Mutating a minibinder against a clostridial SpoOB domain protein

The target is a SpoOB alpha-helical domain-containing protein from Clostridia, and the binder is a 64-residue miniprotein.

Target sequence, possibly one domain of the protein: MGKGPGDFLRLLRGQKHEFLNHLQVILGFLQLGKPERALVYTKEVAAKIEKNGRLMRLKPPEVAFQCQLKLEEAARYQVSVEVQMETEMEELLLPGEIATALLEPAWDLALSAVGRKGEGKELFLTISETEEGYRWHFNTGAEYFEDGSLDPLLAELEDKAGKYQVPFSWSPYPLEFSLWLPRRVGSP

Starting design: MIRKTIEEVSSDDDFTTYRVILSGENKDGELKTIDIELDVPNDDGDDKEDKIYSNIKPLLDAIQ

Computed backbone of the complex, before any changes:
């Protein structure tokens, strides 16, 4: 992951513009004389920001940064990402560069599958601690089509999971998949 | 009926700002107007109206 200061500034600018747009919608409700609608909208936006912002707590920081880039990418394609994070992965046994190299095709597969949907572009991500490792579960609600369009991304993900001996499972209808990233167990 | 006017206000390499004016009558016959600015990424260029719509959809539902 060769991210420089320019990539960081582009991410910050994107997030700034999204925040300003939310403020403009609130302004619109106030212009309509509907402060109760402005209030509801504000609470909904704040809740979404807090929920997705929990990804900033992930260890290592390379994974957290990658997640922010992917959330920004999702927003550009109108994909809503719902995150349930049960762990911050404090005992991850992979270097950050390897974890991001593996998670990159997972994100790309999920976003590509969801982005093809006509309606209901929602990606559900659960990050949990299990005996087998830190489970990242992507549920796209989309179907895996045998037209081959997702084959390269799935193949890349399967190859990398095998290379790093990370268990991987998936099912096609709807497309959902999980990775179990190795974690330290026992006394340090 | 809701009338929508979209004007480009400014642009840089990554984003274009649009002024969006929405006008419609509420159920009492009063004309209501929204005048806001939205920032839209300069992606492949074909989907700006979809991105504007996704931001203003709650306002469209509320103006009537």
């Amino acid at each position: 992951m060769g991210k420089g200061p320019g990539d960081f500034l582009r991410l910050l600018r994107g997030q700034k513009h999204e925040f300003l747009n939310h403020l403009q919608v609130i302004l619109g409700f106030l212009q309509l004389g509907k402060p109760e609608r402005a209030l509801v909208y504000t609470k909904e936006v704040a809740a979404k920001i807090e929920k997705n912002g929990r990804l900033m707590r992930l260890k290592p920081p390379e994974v957290a940064f990658q997640c922010q880039l992917k959330l920004e990418e999702a927003a550009r394609y109108q994909v809503s990402v719902e995150v349930q994070m049960e762990t911050e992965m404090e005992e991850l046994l992979l270097p950050g560069e390897i974890a991001t190299a593996l998670l990159e095709p997972a994100w790309d597969l999920a976003l590509s599958a969801v982005g093809r949907k006509g309606e209901g572009k929602e990606l559900f991500l659960t990050i949990s601690e299990t005996e087998e490792g830190y489970r990242w579960h992507f549920n796209t609600g989309a179907e895996y089509f045998e037209d081959g369009s997702l084959d390269p991304l799935l193949a890349e993900l399967e190859d990398k999971a095998g290379k790093y001996q990370v268990p991987f499972s998936w099912s096609p209808y709807p497309l959902e998949f999980s990775l179990w990233l190795p974690r330290r167990v026992g006394s340090p | 009926m809701i009338r929508k006017t979209i004007e480009e206000v400014s642009s840089d390499d990554d984003f274009t700002t649009y002024r969006v004016i929405l006008s419609g009558e509420n159920k009492d016959g009063e004309l209501k107007t929204i005048d806001i600015e939205l920032d839209v990424p300069n992606d492949d260029g074909d989907d700006k109206e979809d991105k504007i719509y996704s931001n203003i959809k709650p306002l469209l539902d509320a103006i009537q």

The binder lays its third strand along a helical face of the target, with the backbone of Asp35, Glu37 and Asp39 hydrogen bonding to target Gln31, Gln24 and Asn21, respectively. The binder's helix covers target Val25, Gly28, Phe29 and Leu32. At the other end, binder Phe15 rests on target Gly14 and His17, while binder Asp14 and Asp43 form salt bridges with target Arg13 and Arg76.

All structures and binding changes here are computed, and none has been observed in an experiment. Each design mutates the binder and is compared with the working design, the best so far.

1. What does Asp14Ser/Ile34Phe/Ser54Thr do to the starting design? Prediction: binding is essentially unchanged, so the start remains the working design. Ser14 trades the salt bridge with target Arg13 for a hydrogen bond. On the third strand, Phe34 lies against target Leu32 as isoleucine did, suggesting room for a larger nonpolar group. Thr54, like serine, only grazes target Gln78.

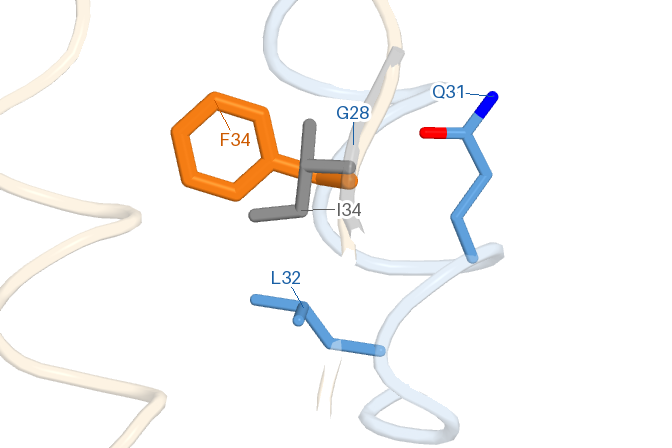
Ile34Phe beside target Gly28, Gln31 and Leu32, with the old side chain gray, the new one orange and target residues blue. Only one of the repeated predictions is pictured each time, with dashes for its possible hydrogen bonds; the description keeps to bonds found in a majority of the models.

2. How does Ile34Thr/Ala62Gly fare? Prediction: affinity decreases. Thr34 keeps touching target Leu32 and adds a hydrogen bond to target Gln31. In the helix, Gly62 retains the backbone bond to target Lys34 but has no methyl group to set against target Phe29. The new bond probably cannot repay the loss of nonpolar surface.

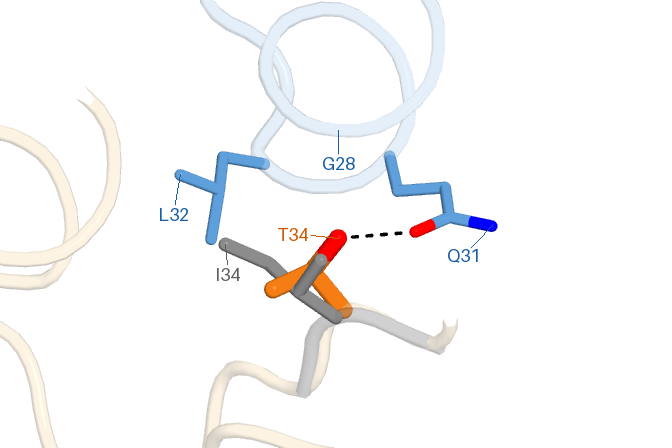
Ile34Thr with target Gly28, Gln31 and Leu32.

3. What happens when two acidic side chains on the third strand lengthen, in Asp35Glu/Asp39Glu? Prediction: binding is reduced. Both backbone bonds survive, but Glu39 loses aspartate's hydrogen bond to target His17, and binder Phe15 slips off target Gly14. The extra carbon may carry the carboxylate past its partner.

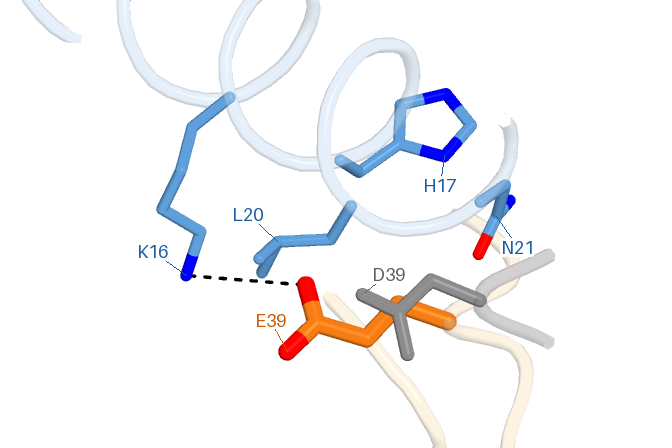
Asp39Glu with target Lys16, His17, Leu20 and Asn21.

4. What comes of Thr33Ile/Lys51Tyr? Prediction: binding is improved, and this becomes the working design. Thr33 only brushed target Gln31, whereas Ile33 meets target Leu32. In the helix, Lys51 hardly reached target Arg76 and Gln78, but Tyr51 settles against Gln78. Either added contact could help, as could removing a positive charge near an arginine.

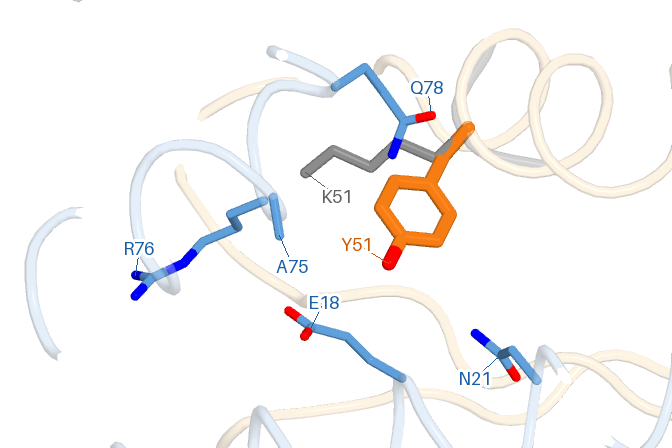
Lys51Tyr with target Asn21, Arg76 and Gln78.

5. Where does Phe15Ser/Leu38Gly/Ile63Val lead? Prediction: it is a much poorer binder. Ser15, on the second strand, gives up the ring that covered target Gly14 and His17. Gly38 all but loses target Asn21, although Val63 still reaches target Leu32. A few contacts appear elsewhere, but they apparently cannot replace the buried surface, and glycine may also loosen the strand.

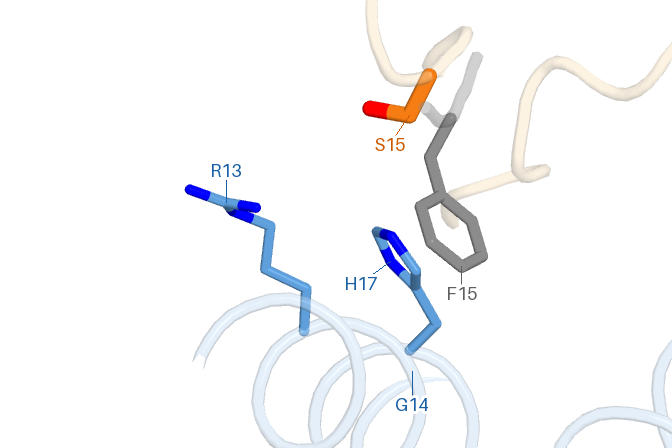
Phe15Ser with target Arg13, Gly14 and His17.

6. And Phe15Trp/Leu38Val/Asp44Phe? Prediction: the mutations stabilize the complex, and all are carried forward. Trp15 puts a broader ring on target Gly14 and His17, where glycine's lack of a side chain leaves room. Loop residue Asp44 had no lasting partner, but Phe44 finds target Tyr77. Val38 has less hold on target Asn21 than leucine did, so the aromatic additions are the likelier sources of the gain.

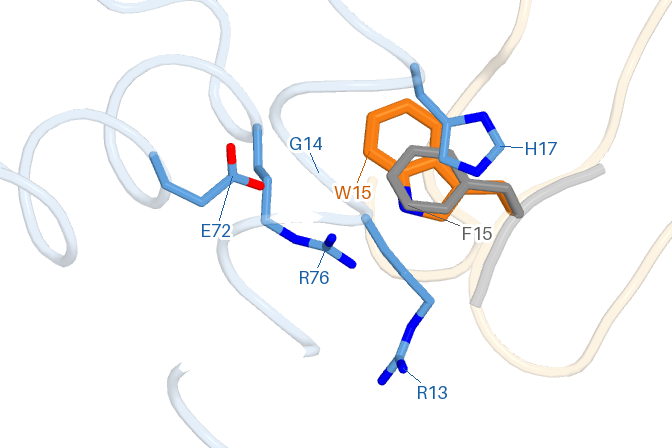
Phe15Trp with target Gly14, His17 and Arg76.

7. What is the effect of Trp15Tyr/Asn55Pro? Prediction: affinity decreases sharply, and the binder cannot be placed reliably. Trp15 had covered target Gly14 and His17, and Asn55 had touched target Asn21, but there are no trustworthy new contacts to compare. Proline lacks the backbone hydrogen a helix needs, making it the stronger suspect, though tyrosine is not cleared.

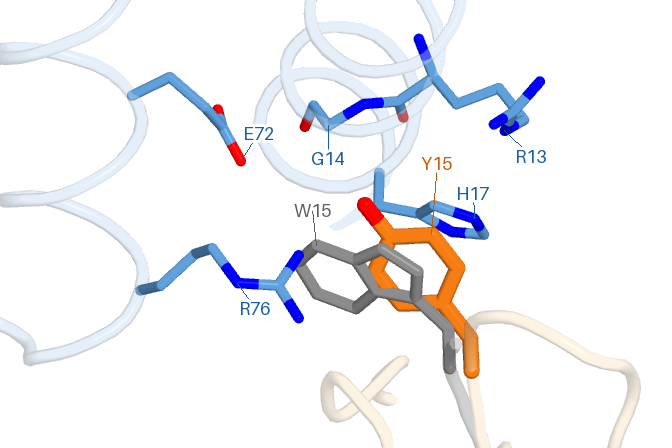
Trp15Tyr, laid onto the earlier design's pose, with target Gly14, His17 and Arg76.

8. How does Asp35Val/Val38Gln/Ser54Asn compare? Prediction: it is a better binder and takes over as the working design. Gln38 lies against target Asn21 and bonds to its backbone, where valine scarcely reached. Asn54 turns a glancing contact with target Gln78 into a hydrogen bond, and binder Asn55 now bonds there too. Val35, well suited to a strand, keeps the backbone bond to target Gln31. Amides both donate and accept hydrogen bonds, which plausibly suits these polar sites.

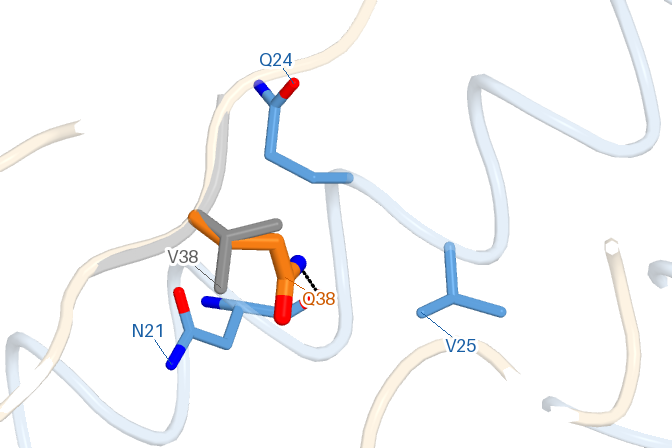
Val38Gln with target Asn21, Gln24 and Val25.

9. What follows from Asp14Glu/Ile36Phe/Pro41Glu? Prediction: the complex is destabilized. Binder Asp14 has by now paired with target Arg76, and Glu14 switches to target Arg13. Glu41 adds a salt bridge to proline's contact with Arg76, while Phe36 meets target Gln24 as isoleucine did. However, binder Phe44 leaves target Tyr77 and binder Lys32 leaves target Leu32, losses that may outweigh an exposed charge pair.

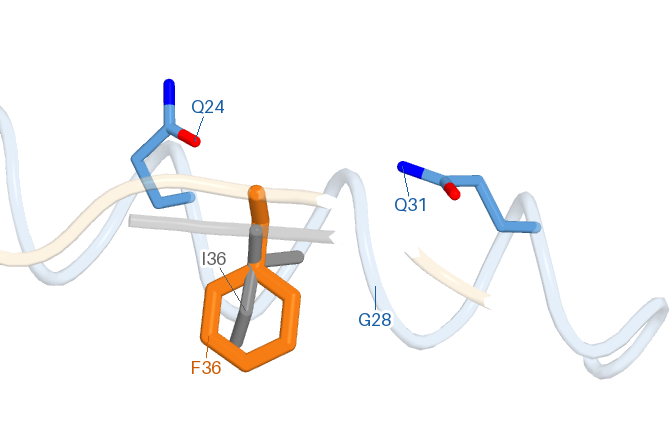
Ile36Phe with target Gln24, Gly28 and Gln31.

10. What does Ile36Val/Tyr51Asn/Leu59Gln bring? Prediction: binding is greatly reduced. Val36 still touches target Gln24, and Asn51 adds a hydrogen bond to target Gln78. Gln59 takes leucine's place over target Val25, Gly28 and Phe29, bonding to the backbone of target Gln24 and Val25. Burying an amide on this nonpolar patch is probably costly, and the tyrosine ring is gone as well.

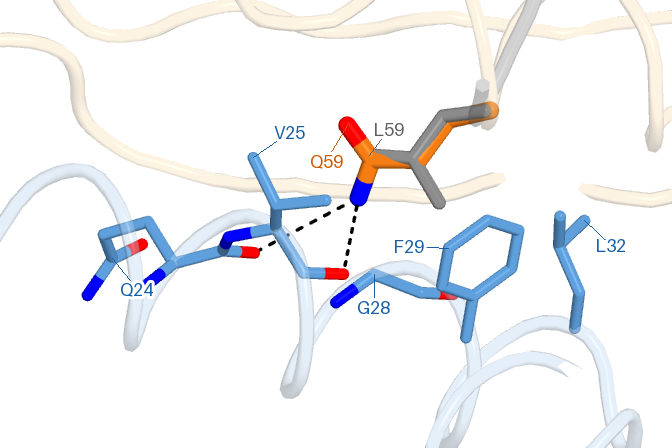
Leu59Gln with target Gln24, Val25, Gly28 and Phe29.

11. How about Ile34Thr/Ile36Val/Tyr51Leu? Prediction: it is a far poorer binder. Thr34 adds bonds to target Gly28 and Gln31, and Val36 stays on target Gln24, but Leu51 loses tyrosine's hold on target Gln78. Binder Asp14 and Pro41 also let go of target Arg76. Three smaller side chains likely leave the interface underfilled.

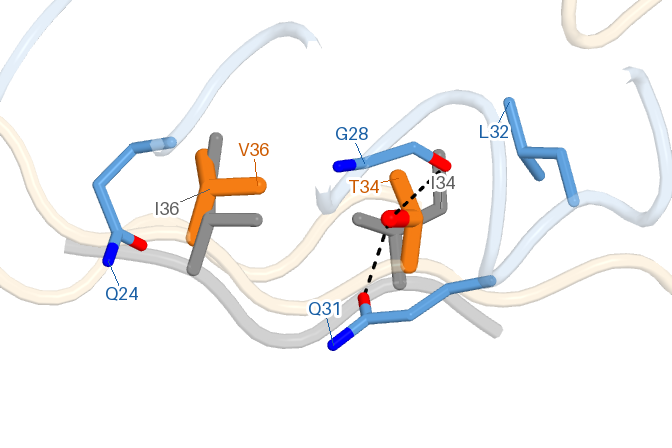
Ile34Thr/Ile36Val with target Gln24, Gly28, Gln31 and Leu32.

12. What results from Asp14Glu/Glu37Tyr/Asp39Phe? Prediction: affinity decreases. Glu14 again moves from target Arg76 to Arg13, and Tyr37 keeps glutamate's contacts with target Gln24. Phe39 spreads over target His17, Leu20 and Asn21 but cannot reproduce aspartate's bond to the histidine. Binder Gln38 also loses Asn21, so the ring may be disturbing a close polar fit.

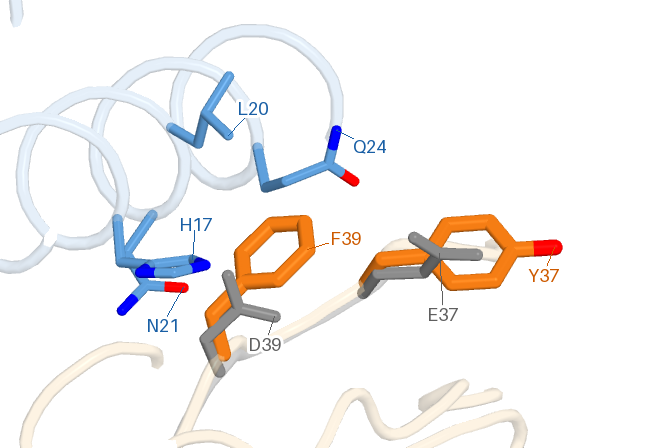
Asp39Phe/Glu37Tyr with target His17, Leu20, Asn21 and Gln24.

13. What does Trp15Gln/Asp39Tyr do? Prediction: it strongly destabilizes the complex. Gln15 bonds to target Lys16 and His17 but uncovers target Gly14. Tyr39 abandons His17 and lies on target Leu20, Asn21 and Gln24. Binder Asp14 parts from target Arg76, and binder Phe44 from target Tyr77, suggesting that this end of the interface shifts when both partners of the histidine change.

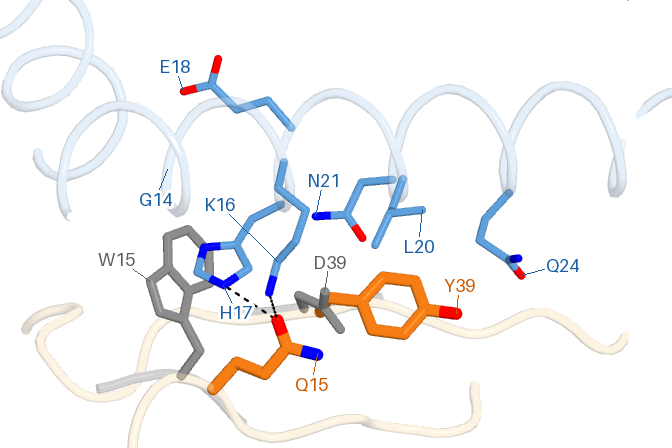
Asp39Tyr/Trp15Gln with target Gly14, His17, Leu20, Asn21 and Gln24.

14. How does Asp13Pro/Glu37Gln/Ala62Gly turn out? Prediction: binding is reduced. Pro13 drops a faint loop contact with target Arg13, and Gln37 preserves the contacts with target Gln24. As in design 2, Gly62 loses target Phe29. The repeat points toward alanine's methyl group, or its preference for helices, though neither design tests it alone.

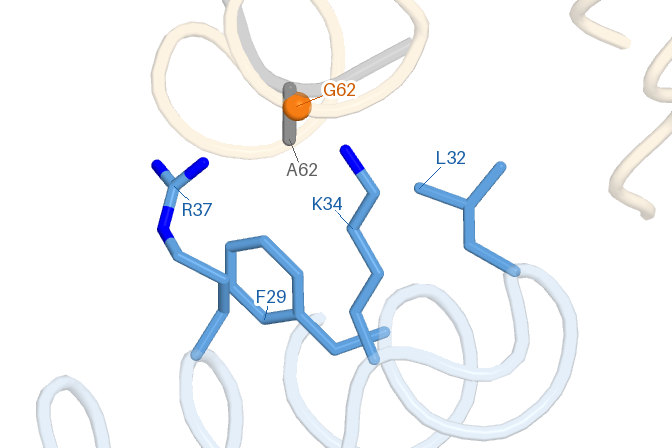
Ala62Gly with target Phe29, Leu32, Lys34 and Arg37.

15. What is the outcome of Asp14Tyr/Asp39Thr/Tyr51Thr? Prediction: affinity decreases steeply. Tyr14 exchanges the salt bridge with target Arg76 for contacts with target Arg10. Thr39 touches target His17 without bonding to it. Thr51 bonds to target Gln78 but no longer lies against it, and binder Asn55 loses its bond there. Weakening several sites together probably accounts for the size of the drop.

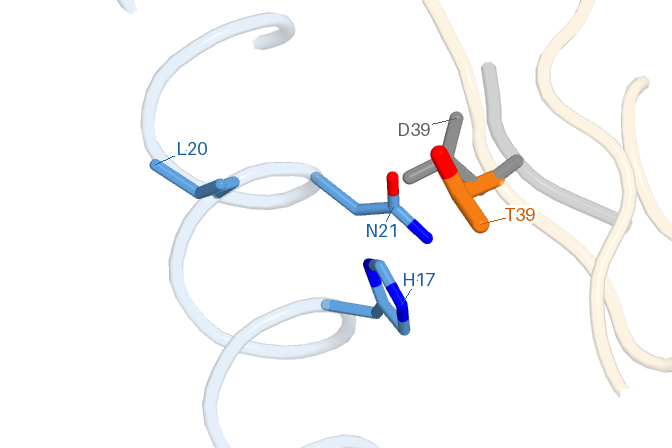
Asp39Thr with target His17, Leu20 and Asn21.

16. Where does Lys32Val/Asp50His/Asn54Lys leave the binder? Prediction: binding is about the same, and the working design stays. Val32 touches target Leu32 as lysine did, and His50 sheds only a marginal contact with target Gln78. Lys54 still rests on Gln78 without asparagine's hydrogen bond, so that bond seems dispensable unless another mutation compensates.

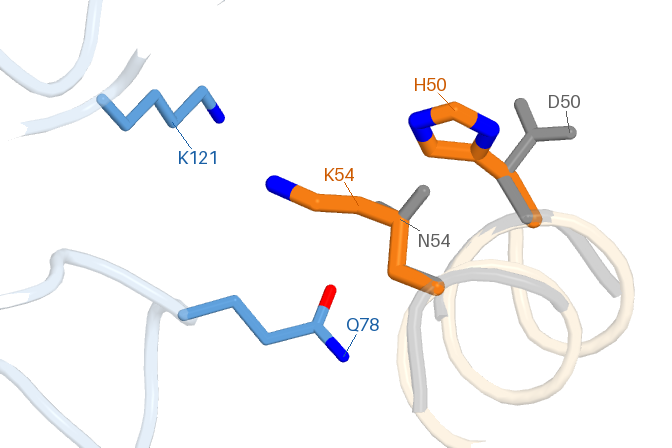
Asn54Lys/Asp50His with target Gln78 and Lys121.

17. What happens with Asp50Glu/Asn54Asp/Ile56Thr, all in the helix? Prediction: it is a poorer binder. Glu50 and Thr56 lose faint contacts with target Gln78 and Val25, respectively. Asp54 touches Gln78 without bonding, and binder Asp14 releases target Arg76. Since design 16 tolerates losing the bond at 54, the added charge or a less well supported helix may be responsible; the contacts do not settle it.

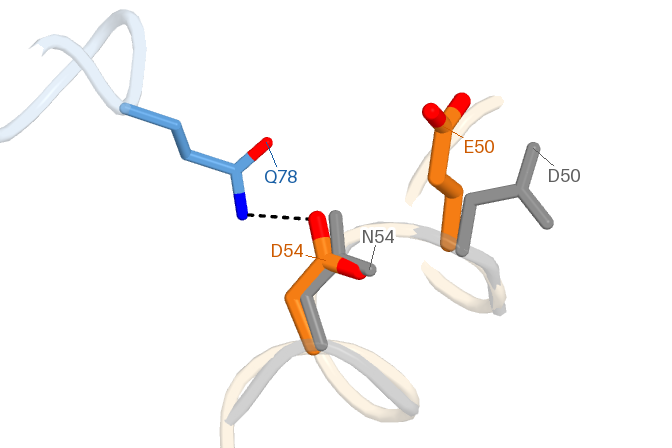
Asn54Asp/Asp50Glu with target Gln78.

18. What does Val35Asn/Asp39Thr/Leu59Tyr yield? Prediction: binding is greatly reduced. Asn35 keeps the backbone bond to target Gln31, while Thr39 again lacks the bond to target His17. Tyr59 covers leucine's patch and bonds to the backbone of target Gln24, Val25 and Gly28, yet contacts with target Arg76 and Leu32 vanish elsewhere. As in design 10, a polar group at 59 may suit this surface poorly.

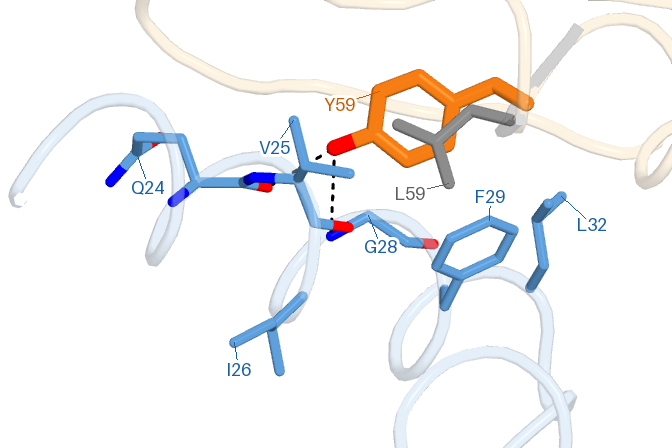
Leu59Tyr with target Gln24, Val25, Gly28 and Phe29.

Design 8 is the best overall, a far better predicted binder than the start, with a confidently modelled interface. Relative to the start it carries Phe15Trp/Thr33Ile/Asp35Val/Leu38Gln/Asp44Phe/Lys51Tyr/Ser54Asn.

Final design: MIRKTIEEVSSDDDWTTYRVILSGENKDGELKIIVIEQDVPNDFGDDKEDYIYNNIKPLLDAIQ

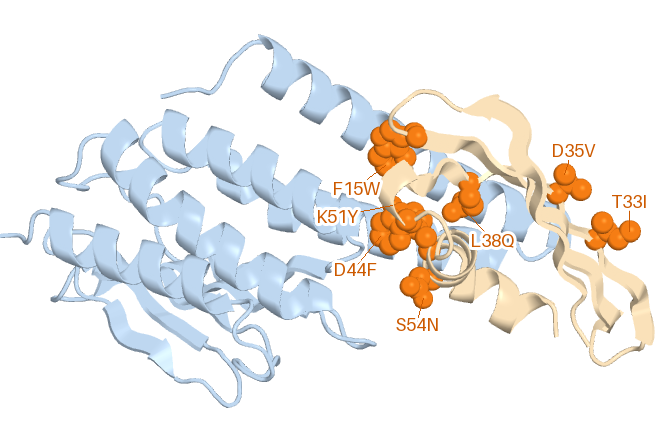
The whole final complex, with the target pale blue, the binder pale orange and side chains that differ from the start as orange spheres.

What does this target want from a binder? Every design changes several residues, so preferences at single positions are inferences. The predictions favor a strand whose backbone at 35, 37 and 39 bonds to target Gln31, Gln24 and Asn21, beside nonpolar cover for target Val25, Gly28, Phe29 and Leu32. That cover comes from binder Leu59, Ala62, Pro58, Ile63 and a sizeable hydrophobic residue at 34, with Ile36 lying against target Gln24.

They also favor aromatic rings on the binder: Trp15 over target Gly14 and His17, Phe44 on target Tyr77, and Tyr51 on target Gln78. Among polar residues, the preferred ones are binder Asp39 for target His17, binder Gln38 for target Asn21, and binder Asp14 and Asp43 for target Arg76. Binder position 54 accepts asparagine or lysine next to target Gln78.

The predictions argue against shrinking binder positions 15, 36, 51 or 62, replacing Asp39, placing threonine at 34 or polar groups at 59, and putting proline at 55 in the helix. Above all, they discourage trading nonpolar contact for extra hydrogen bonds.